The target is a bacterial coenzyme Q-binding protein COQ10 START domain-containing protein.

Target sequence: MSIQGEQEFSTEIAAPVDVCFQVITTFEQYPEWFSAIAAVTVLERYPNGLGKIVEFGMDMMFKRIRYVLEYRYQPPTHLEWRSVDGDIESIAGRYDFQPLSKIKTRATCRQAVSVGFWVPGAVKKLLEQTALKQSVLEFKAAAEAAYAAKASRKSKSA

Starting minibinder sequence: SNKEKARKLYEQIKADFTNQDLIDLYHEIFSDYRESIREVRRAEAAAAAAGGADKAAAEARYKKKKEDLEYQRRLMPLLIKIIDKLLKERQ

The two are predicted to dock like this:
């Protein structure tokens, strides 16, 4: 059953699914490529090293936003998150990765946000759609750059 | 900065909103504001009437509604300015 206010965006990424999963789960590097995120702290990890509880900082108009997400995973094709603390009323979302080849992945992100402060509905919808699309395209660029760098290092060491 | 975020919001609204959308947004902003004022008044009355175990929760809800209204008052002028600018540019 779909969640009211859920937005979706998909793109193809020129990188293997394992690279996509590694990039999206390396939370400490988010400030390097994810323009909306100013700060990240992994508060708790699963025994396998994946982040379980992750704190984010975001600068918004008239507000500094702090929020904490709890993550669950089905590596390497799925991760999902939901808010457990912070300034946002609720966030719930997921990434699904479909391998298209050994070097290409289709990534789909779905997210619903309830901010808990006033924004007119039409503006809220516009901002959520725009922010979701931008975040997925920035992730695509980061994953493709990571794969290109990995390929370059392997070529030189061979 | 707030200026950069405001410029981006202006460009996003400009790209996606028709003149009718802007007029509808104008009405929504003021309709929402009037309802927010009524909600604060109701929360104030509930806090004043509450007793015993309910008092603290009612007062907290009233405080939260006031804070939400104050944020709304900060954002409204920005949105109104964007609408006014776009409608003027499109005449």
């Amino acid at each position: 059953m779909s969640i009211q206010g859920e937005q979706e965006f998909s793109t193809e990424i020129a990188a293997p699914v394992d690279v996509c999963f590694q990039v999206i789960t390396t939370f400490e590097q988010y400030p390097e490529w994810f323009s909306a995120i100013a700060a990240v702290t992994v508060l708790e990890r699963y025994p396998n090293g994946l982040g379980k509880i992750v704190e984010f900082g975001m600068d918004m108009m008239f507000k500094r936003i702090r929020y904490v997400l709890e993550y669950r995973y089905q590596p390497p094709t799925h991760l999902e998150w939901r808010s457990v603390d912070g300034d946002i009323e609720s966030i719930a979302g997921r990434y699904d990765f479909q391998p298209l080849s050994k070097i290409k992945t289709r990534a789909t992100c779905r997210q619903a946000v309830s901010v808990g402060f006033w924004v007119p509905g039409a503006v809220k919808k516009l901002l959520e759609q725009t922010a979701l699309k931008q975040s997925v395209l920035e992730f695509k660029a980061a994953a493709e750059a990571a794969y290109a760098a990995k390929a370059s290092r392997k070529s030189k060491s061979a | 900065s707030n200026k950069e975020k405001a410029r981006k919001l202006y460009e996003q609204i400009k790209a996606d909103f028709t003149n009718q959308d802007l007029i509808d947004l104008y009405h929504e902003i003021f309709s929402d504001y009037r309802e927010s004022i009524r909600e604060v008044r109701r929360a104030e009355a509930a806090a004043a009437a509450a007793g015993g175990a309910d008092k603290a929760a009612a007062e907290a809800r009233y405080k939260k509604k006031k804070e939400d209204l104050e944020y709304q008052r900060r954002l409204m002028p920005l949105l109104i300015k964007i609408i006014d600018k776009l409608l003027k540019e499109r005449q």

Every structure and binding outcome here comes from computation, not experiment.

The first step is R74K, in binder helix 3, where Arg74 rests against target Phe62. Compared with the starting design, this swap produces tighter predicted binding. Lys74 keeps both the positive charge and the Phe62 contact, so the contacts offer no clear reason for the gain. R74K is carried forward.

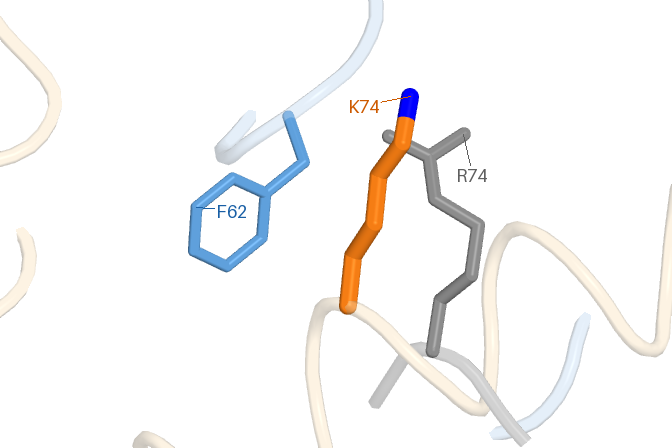
R74K beside target Phe62, with the old side chain in gray, the new one in orange and the target in blue. These views use one predicted model apiece and draw its polar contacts as dashes; only those that persist from model to model count as bonds in the text.

Next is Y71F. Binder Tyr71, in helix 3, lies against target Phe62, Lys63 and Phe117 and hydrogen-bonds to the backbone of target Met61. Introducing Y71F is predicted to leave binding intact. Phe71 loses the hydrogen bond but keeps the other contacts, suggesting that the ring matters more than its hydroxyl. Tyr71 stays.

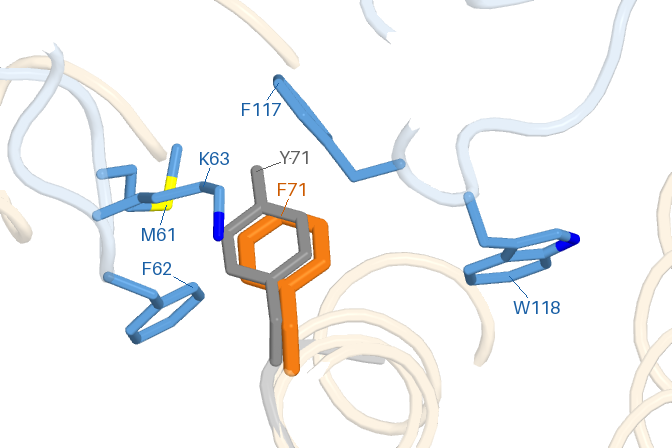
Y71F with target Met61, Phe62, Lys63, Phe117 and Trp118.

N2D changes binder Asn2, in helix 1, which touches target Met61 and Phe62 and hydrogen-bonds to the Phe62 backbone. With N2D, the modelled association seems to deteriorate. Asp2 touches the same residues, but the hydrogen bond is absent in this model. That loss, or a charge placed beside nonpolar side chains, may be the cost. The swap is dropped.

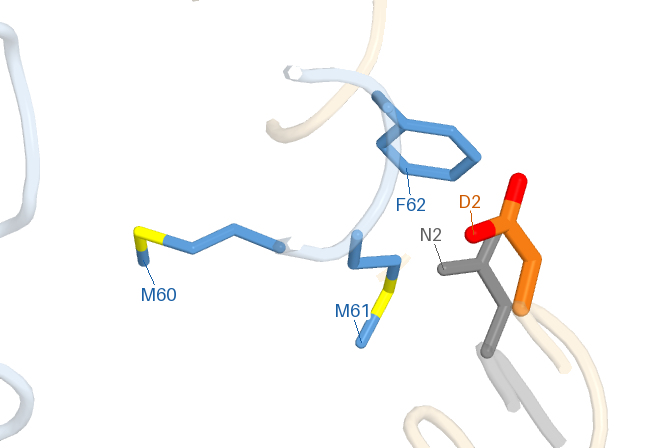
N2D with target Met60, Met61 and Phe62.

I29K+K74E+L79I spans binder helices 2 and 3. Ile29 touches target Trp118, Lys74 touches target Phe62, and Leu79 meets target Trp118 and Pro120. Binding-wise, this variant is predicted to be severely impaired. It cannot be placed reliably on the target, so its contacts are unknown. A lysine in the nonpolar packing around Trp118 is a plausible cause, but the charge reversal and the reshaped side chain at 79 could also contribute. None is kept.

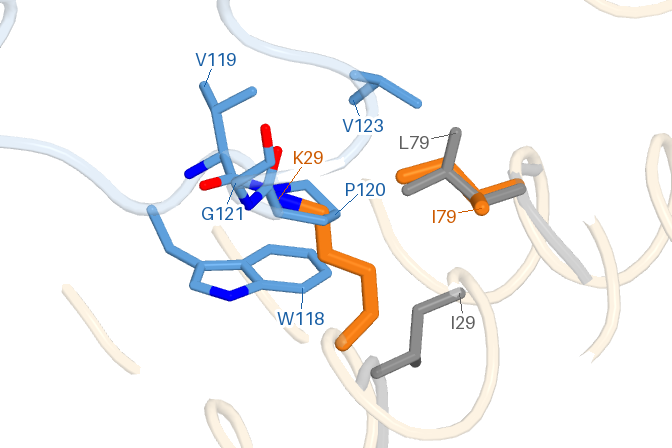
L79I and I29K laid onto the earlier design's pose, with target Trp118, Val119, Pro120, Gly121 and Val123.

Q12L alters binder Gln12, which faces Leu126 and Thr130 on a target helix. When Q12L goes into the binder, predicted affinity rises. Leu12 has the same partners, and its nonpolar side chain probably suits the target's leucine and threonine methyl group better than an amide does. Q12L joins R74K in the best design so far.

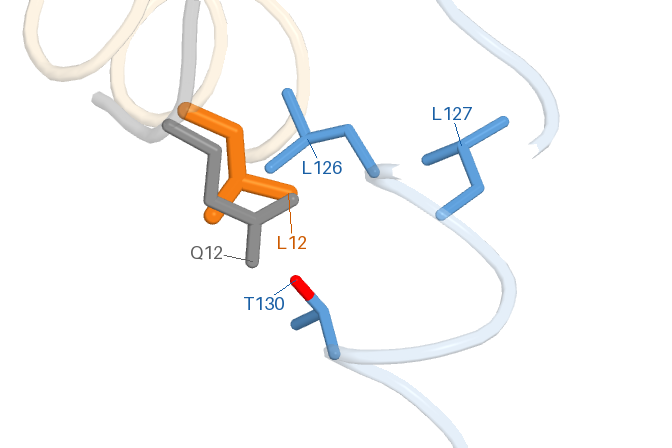
Q12L with target Leu126, Leu127 and Thr130.

The following step is N2D+D68N+L78V. Binder Asn2 contacts target Met61 and Phe62, while in binder helix 3 Asp68 grazes target Gly116 and Leu78 leans on target Met61. Relative to the best design so far, these swaps make the computed interaction neither stronger nor weaker. Asp2 retains the hydrogen bond to the Phe62 backbone this time, so aspartate does not rule it out. Asn68 reaches target Phe117 and hydrogen-bonds to the target's Trp118 backbone, and Val78 touches both Met61 and Phe62. These additions may offset a cost from N2D. The set is not adopted.

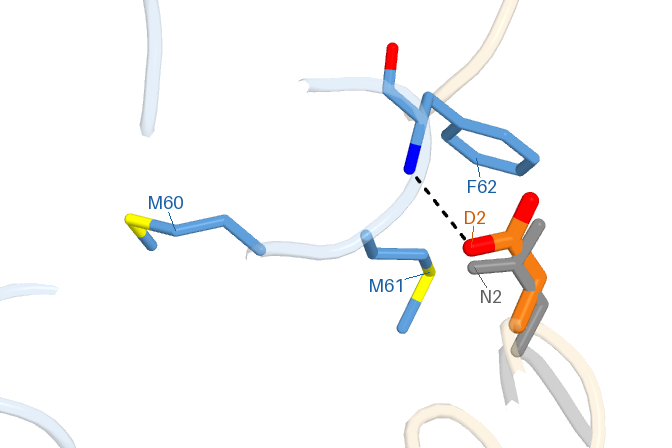
N2D, from the combined variant, with target Met60, Met61 and Phe62.

Q72V replaces binder Gln72, a helix 3 residue lying against target Trp118. Compared with the best design so far, it produces much looser predicted binding. Val72 touches target Trp118 and Pro120, but the whole binder shifts. Helix 1 gains contacts with target Leu126, Thr130 and Gln134, while binder Asn2 loses its hydrogen bond and binder Lys5 leaves target Met60 and Met61. The short, branched valine may fit Trp118 only at the expense of the original seating. Gln72 stays.

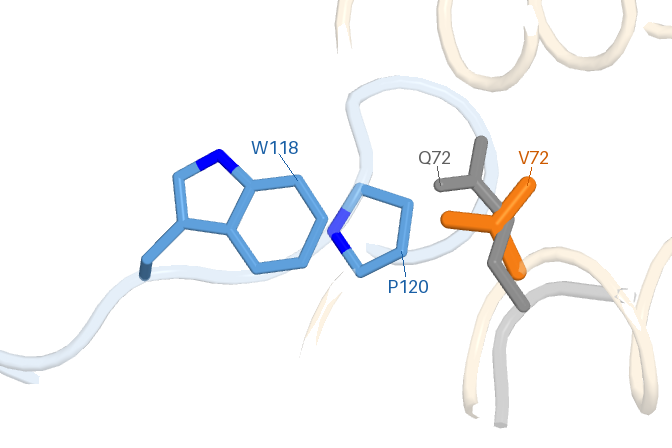
Q72V with target Trp118 and Pro120, the old binder laid onto the new pose.

In N2I+D68E+Q72K, the binder gives up Asn2 at target Met61 and Phe62, Asp68 near target Gly116, and Gln72 at target Trp118. Introducing these swaps is expected to lower binding sharply. Ile2 touches only Phe62, with no hydrogen bond, Glu68 finds no lasting partner, and Lys72 remains against Trp118. Binder Tyr71 also loses its hydrogen bond to Met61, and binder Lys74 its contact with Phe62. A looser hold on that target loop and a charge beside Trp118 could both matter, though no single swap can be blamed. All are discarded.

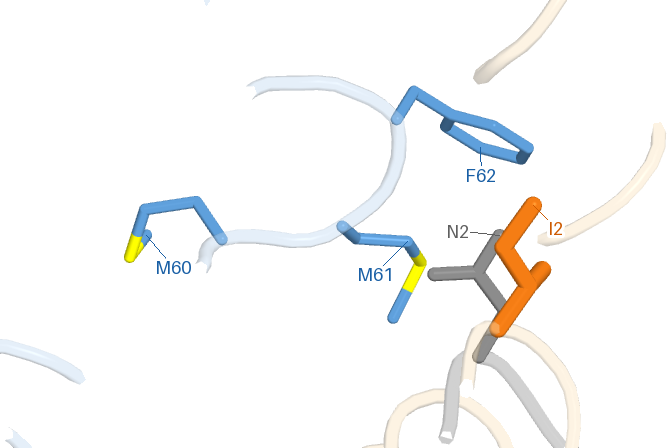
N2I with target Met60, Met61 and Phe62.

D16A+R34P+L78V changes a residue in each binder helix. Asp16 touches target Leu126, Arg34 has no stable target contact, and Leu78 touches target Met61. With these swaps, the modelled association seems to improve. Ala16 still meets Leu126, Pro34 stays off the interface, and Val78 adds target Phe62. Binder Phe17 gains packing against target Val123 and Leu126, although binder Tyr71 loses its hydrogen bond to Met61. Removing a charge beside Leu126 and broadening the nonpolar contact are plausible benefits, but this step cannot separate them. All three swaps are carried forward.

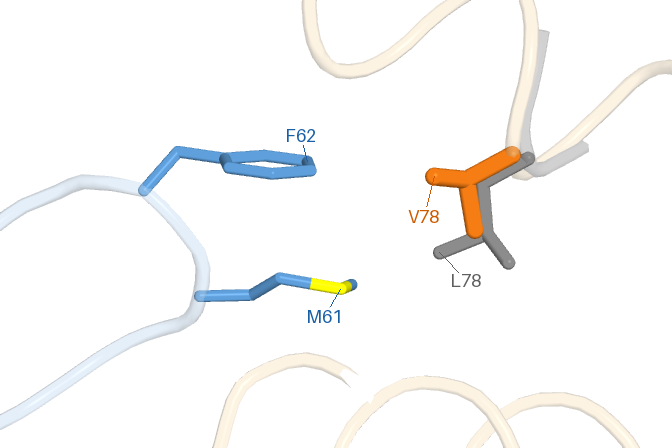
L78V with target Met61 and Phe62.

I80L concerns binder Ile80, in helix 3, which makes no consistent contact with the target. Binding-wise, the I80L variant is predicted to be unchanged. Leu80 does not engage the target either, which probably explains why this conservative swap is tolerated. Ile80 stays.

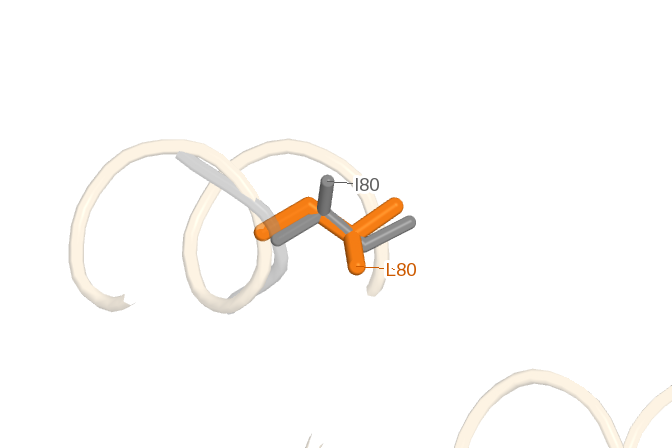
I80L, with no target residue close enough to be drawn.

L9K changes binder Leu9, which sits in helix 1 against target Leu127. When L9K goes into the binder, predicted affinity falls steeply. No dependable bound arrangement emerges. Burying a charge in place of a leucine-to-leucine contact is likely to be costly, and it might also disturb the binder's own helix packing. Leu9 is retained.

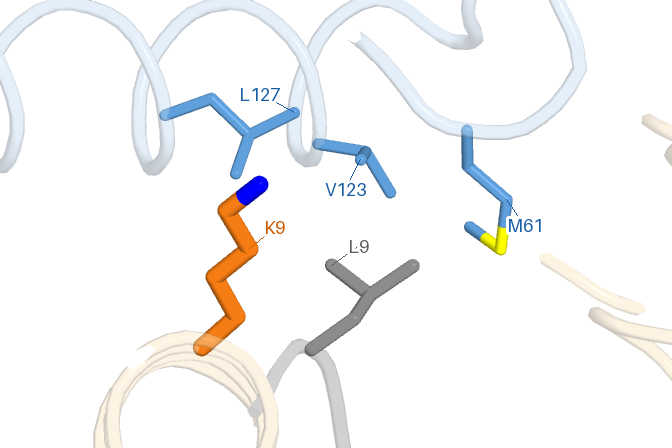
L9K laid onto the earlier design's pose, with target Met61, Val123 and Leu127.

K64L replaces binder Lys64, in helix 3, which only brushes target Gly116. Relative to the best design so far, it makes the computed interaction neither stronger nor weaker. Leu64 has no persistent target contact, so the position seems peripheral. Binder Asp68 picks up target Phe117 and a hydrogen bond to the target's Trp118 backbone, without evident benefit. The swap is not kept.

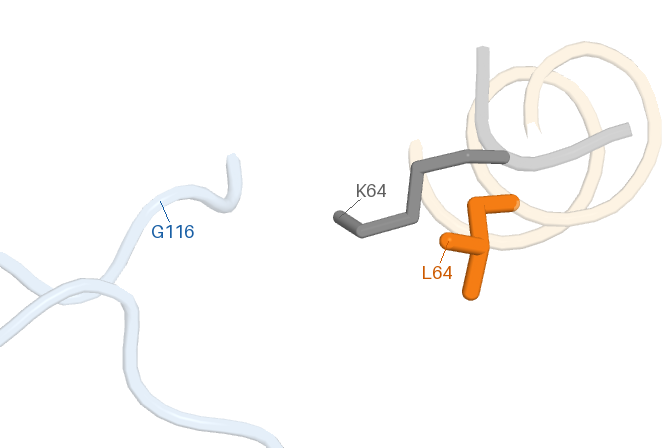
K64L with target Gly116.

The next step is A6V+F17M+D32E. Binder Ala6 lightly touches target Met61, the binder's loop residue Phe17 covers target Ala122, Val123 and Leu126, and binder Asp32 both presses against and hydrogen-bonds to target Trp118. With these swaps, the modelled association seems to deteriorate. Val6 settles against Met61, while binder Asn2 loses that contact. Met17 no longer reaches Leu126, and Glu32 keeps the hydrogen bond to Trp118 but not the packing. Any of these losses could contribute, and the set is dropped.

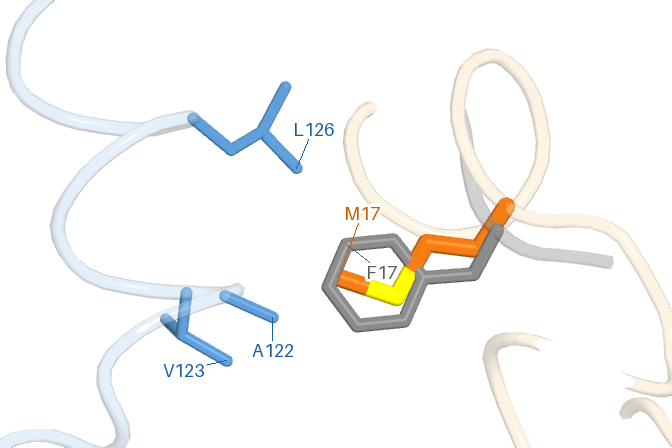
F17M with target Ala122, Val123 and Leu126.

N19D alters binder Asn19, a helix 2 residue with no regular partner on the target. Introducing N19D is predicted to leave binding intact. Asp19 also stays clear of the target, so its charge is probably accommodated by solvent. Binder Asp68 gains a contact with target Phe117, again to no apparent effect. Asn19 stays.

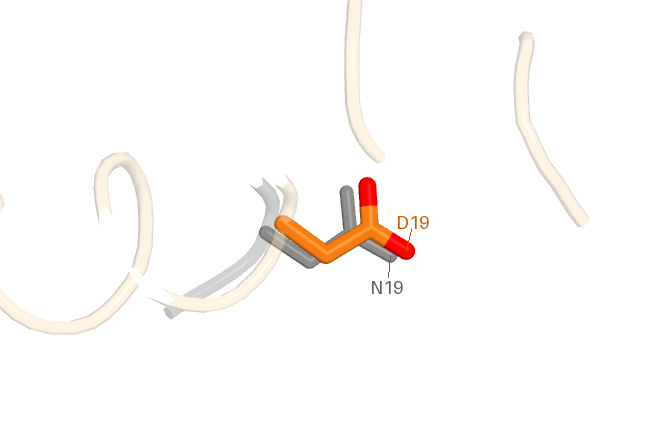
N19D, with no target residue near enough to be shown.

Y71E returns to binder Tyr71, whose ring lies against target Phe62, Lys63 and Phe117. Binding-wise, the Y71E variant is predicted to be impaired. Glu71 holds none of those contacts, and binder Asn2 comes away from target Met61 and Phe62, although binder Leu75 gains contact with Phe62. Since phenylalanine is tolerated here, the likely cause is trading an aromatic ring for a smaller, charged group. Tyr71 is retained.

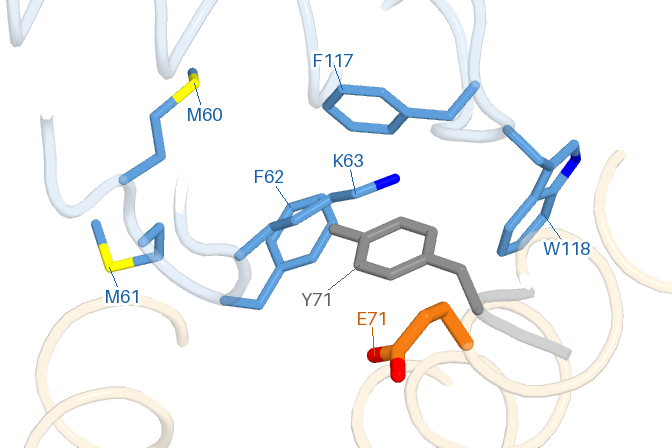
Y71E with target Met60, Met61, Phe62, Lys63, Phe117 and Trp118.

The best design overall carries Q12L+D16A+R34P+K74 from R74K and L78V. It is predicted to bind far better than the starting design, and its interface is modelled with confidence.

Final sequence: SNKEKARKLYELIKAAFTNQDLIDLYHEIFSDYPESIREVRRAEAAAAAAGGADKAAAEARYKKKKEDLEYQRKLMPVLIKIIDKLLKERQ

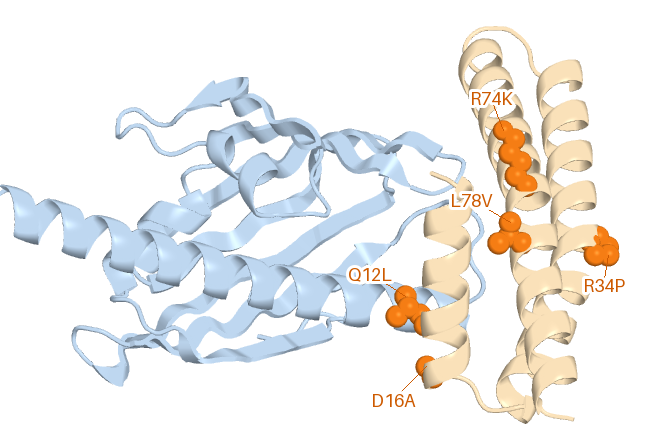
The final complex, with the target in pale blue, the binder in pale orange and the side chains that differ from the start as orange spheres.

The predictions favor a binder that covers three largely nonpolar parts of the target together. Along the target helix from Ala122 to Thr130, they favor nonpolar binder residues: Leu9, Leu12, Ala16 and Phe17. Single swaps support the two leucines, whereas the evidence for Ala16 and Phe17 comes from combinations.

At the target loop holding Met61 and Phe62, they favor asparagine at binder position 2, an aromatic ring at 71, and lysine over arginine at 74. Binder Lys5 and Val78 also cover this loop, though neither is tested alone.

Around target Trp118 and Pro120, the favored design uses the nonpolar side chains of binder Leu25, Ile29, Leu75, Met76 and Leu79, with glutamine much preferred to valine at 72. Binder Asp32 hydrogen-bonds to target Trp118, and binder Glu28 to the backbone of target Gly121. Most of this patch is inferred from the model rather than from isolated swaps.

The predictions argue against putting a charge in place of binder Leu9 or Tyr71, and against gaining contacts elsewhere while losing hold of target Met61 and Phe62. The swaps tried at peripheral binder positions 19, 64 and 80 bring no predicted gain.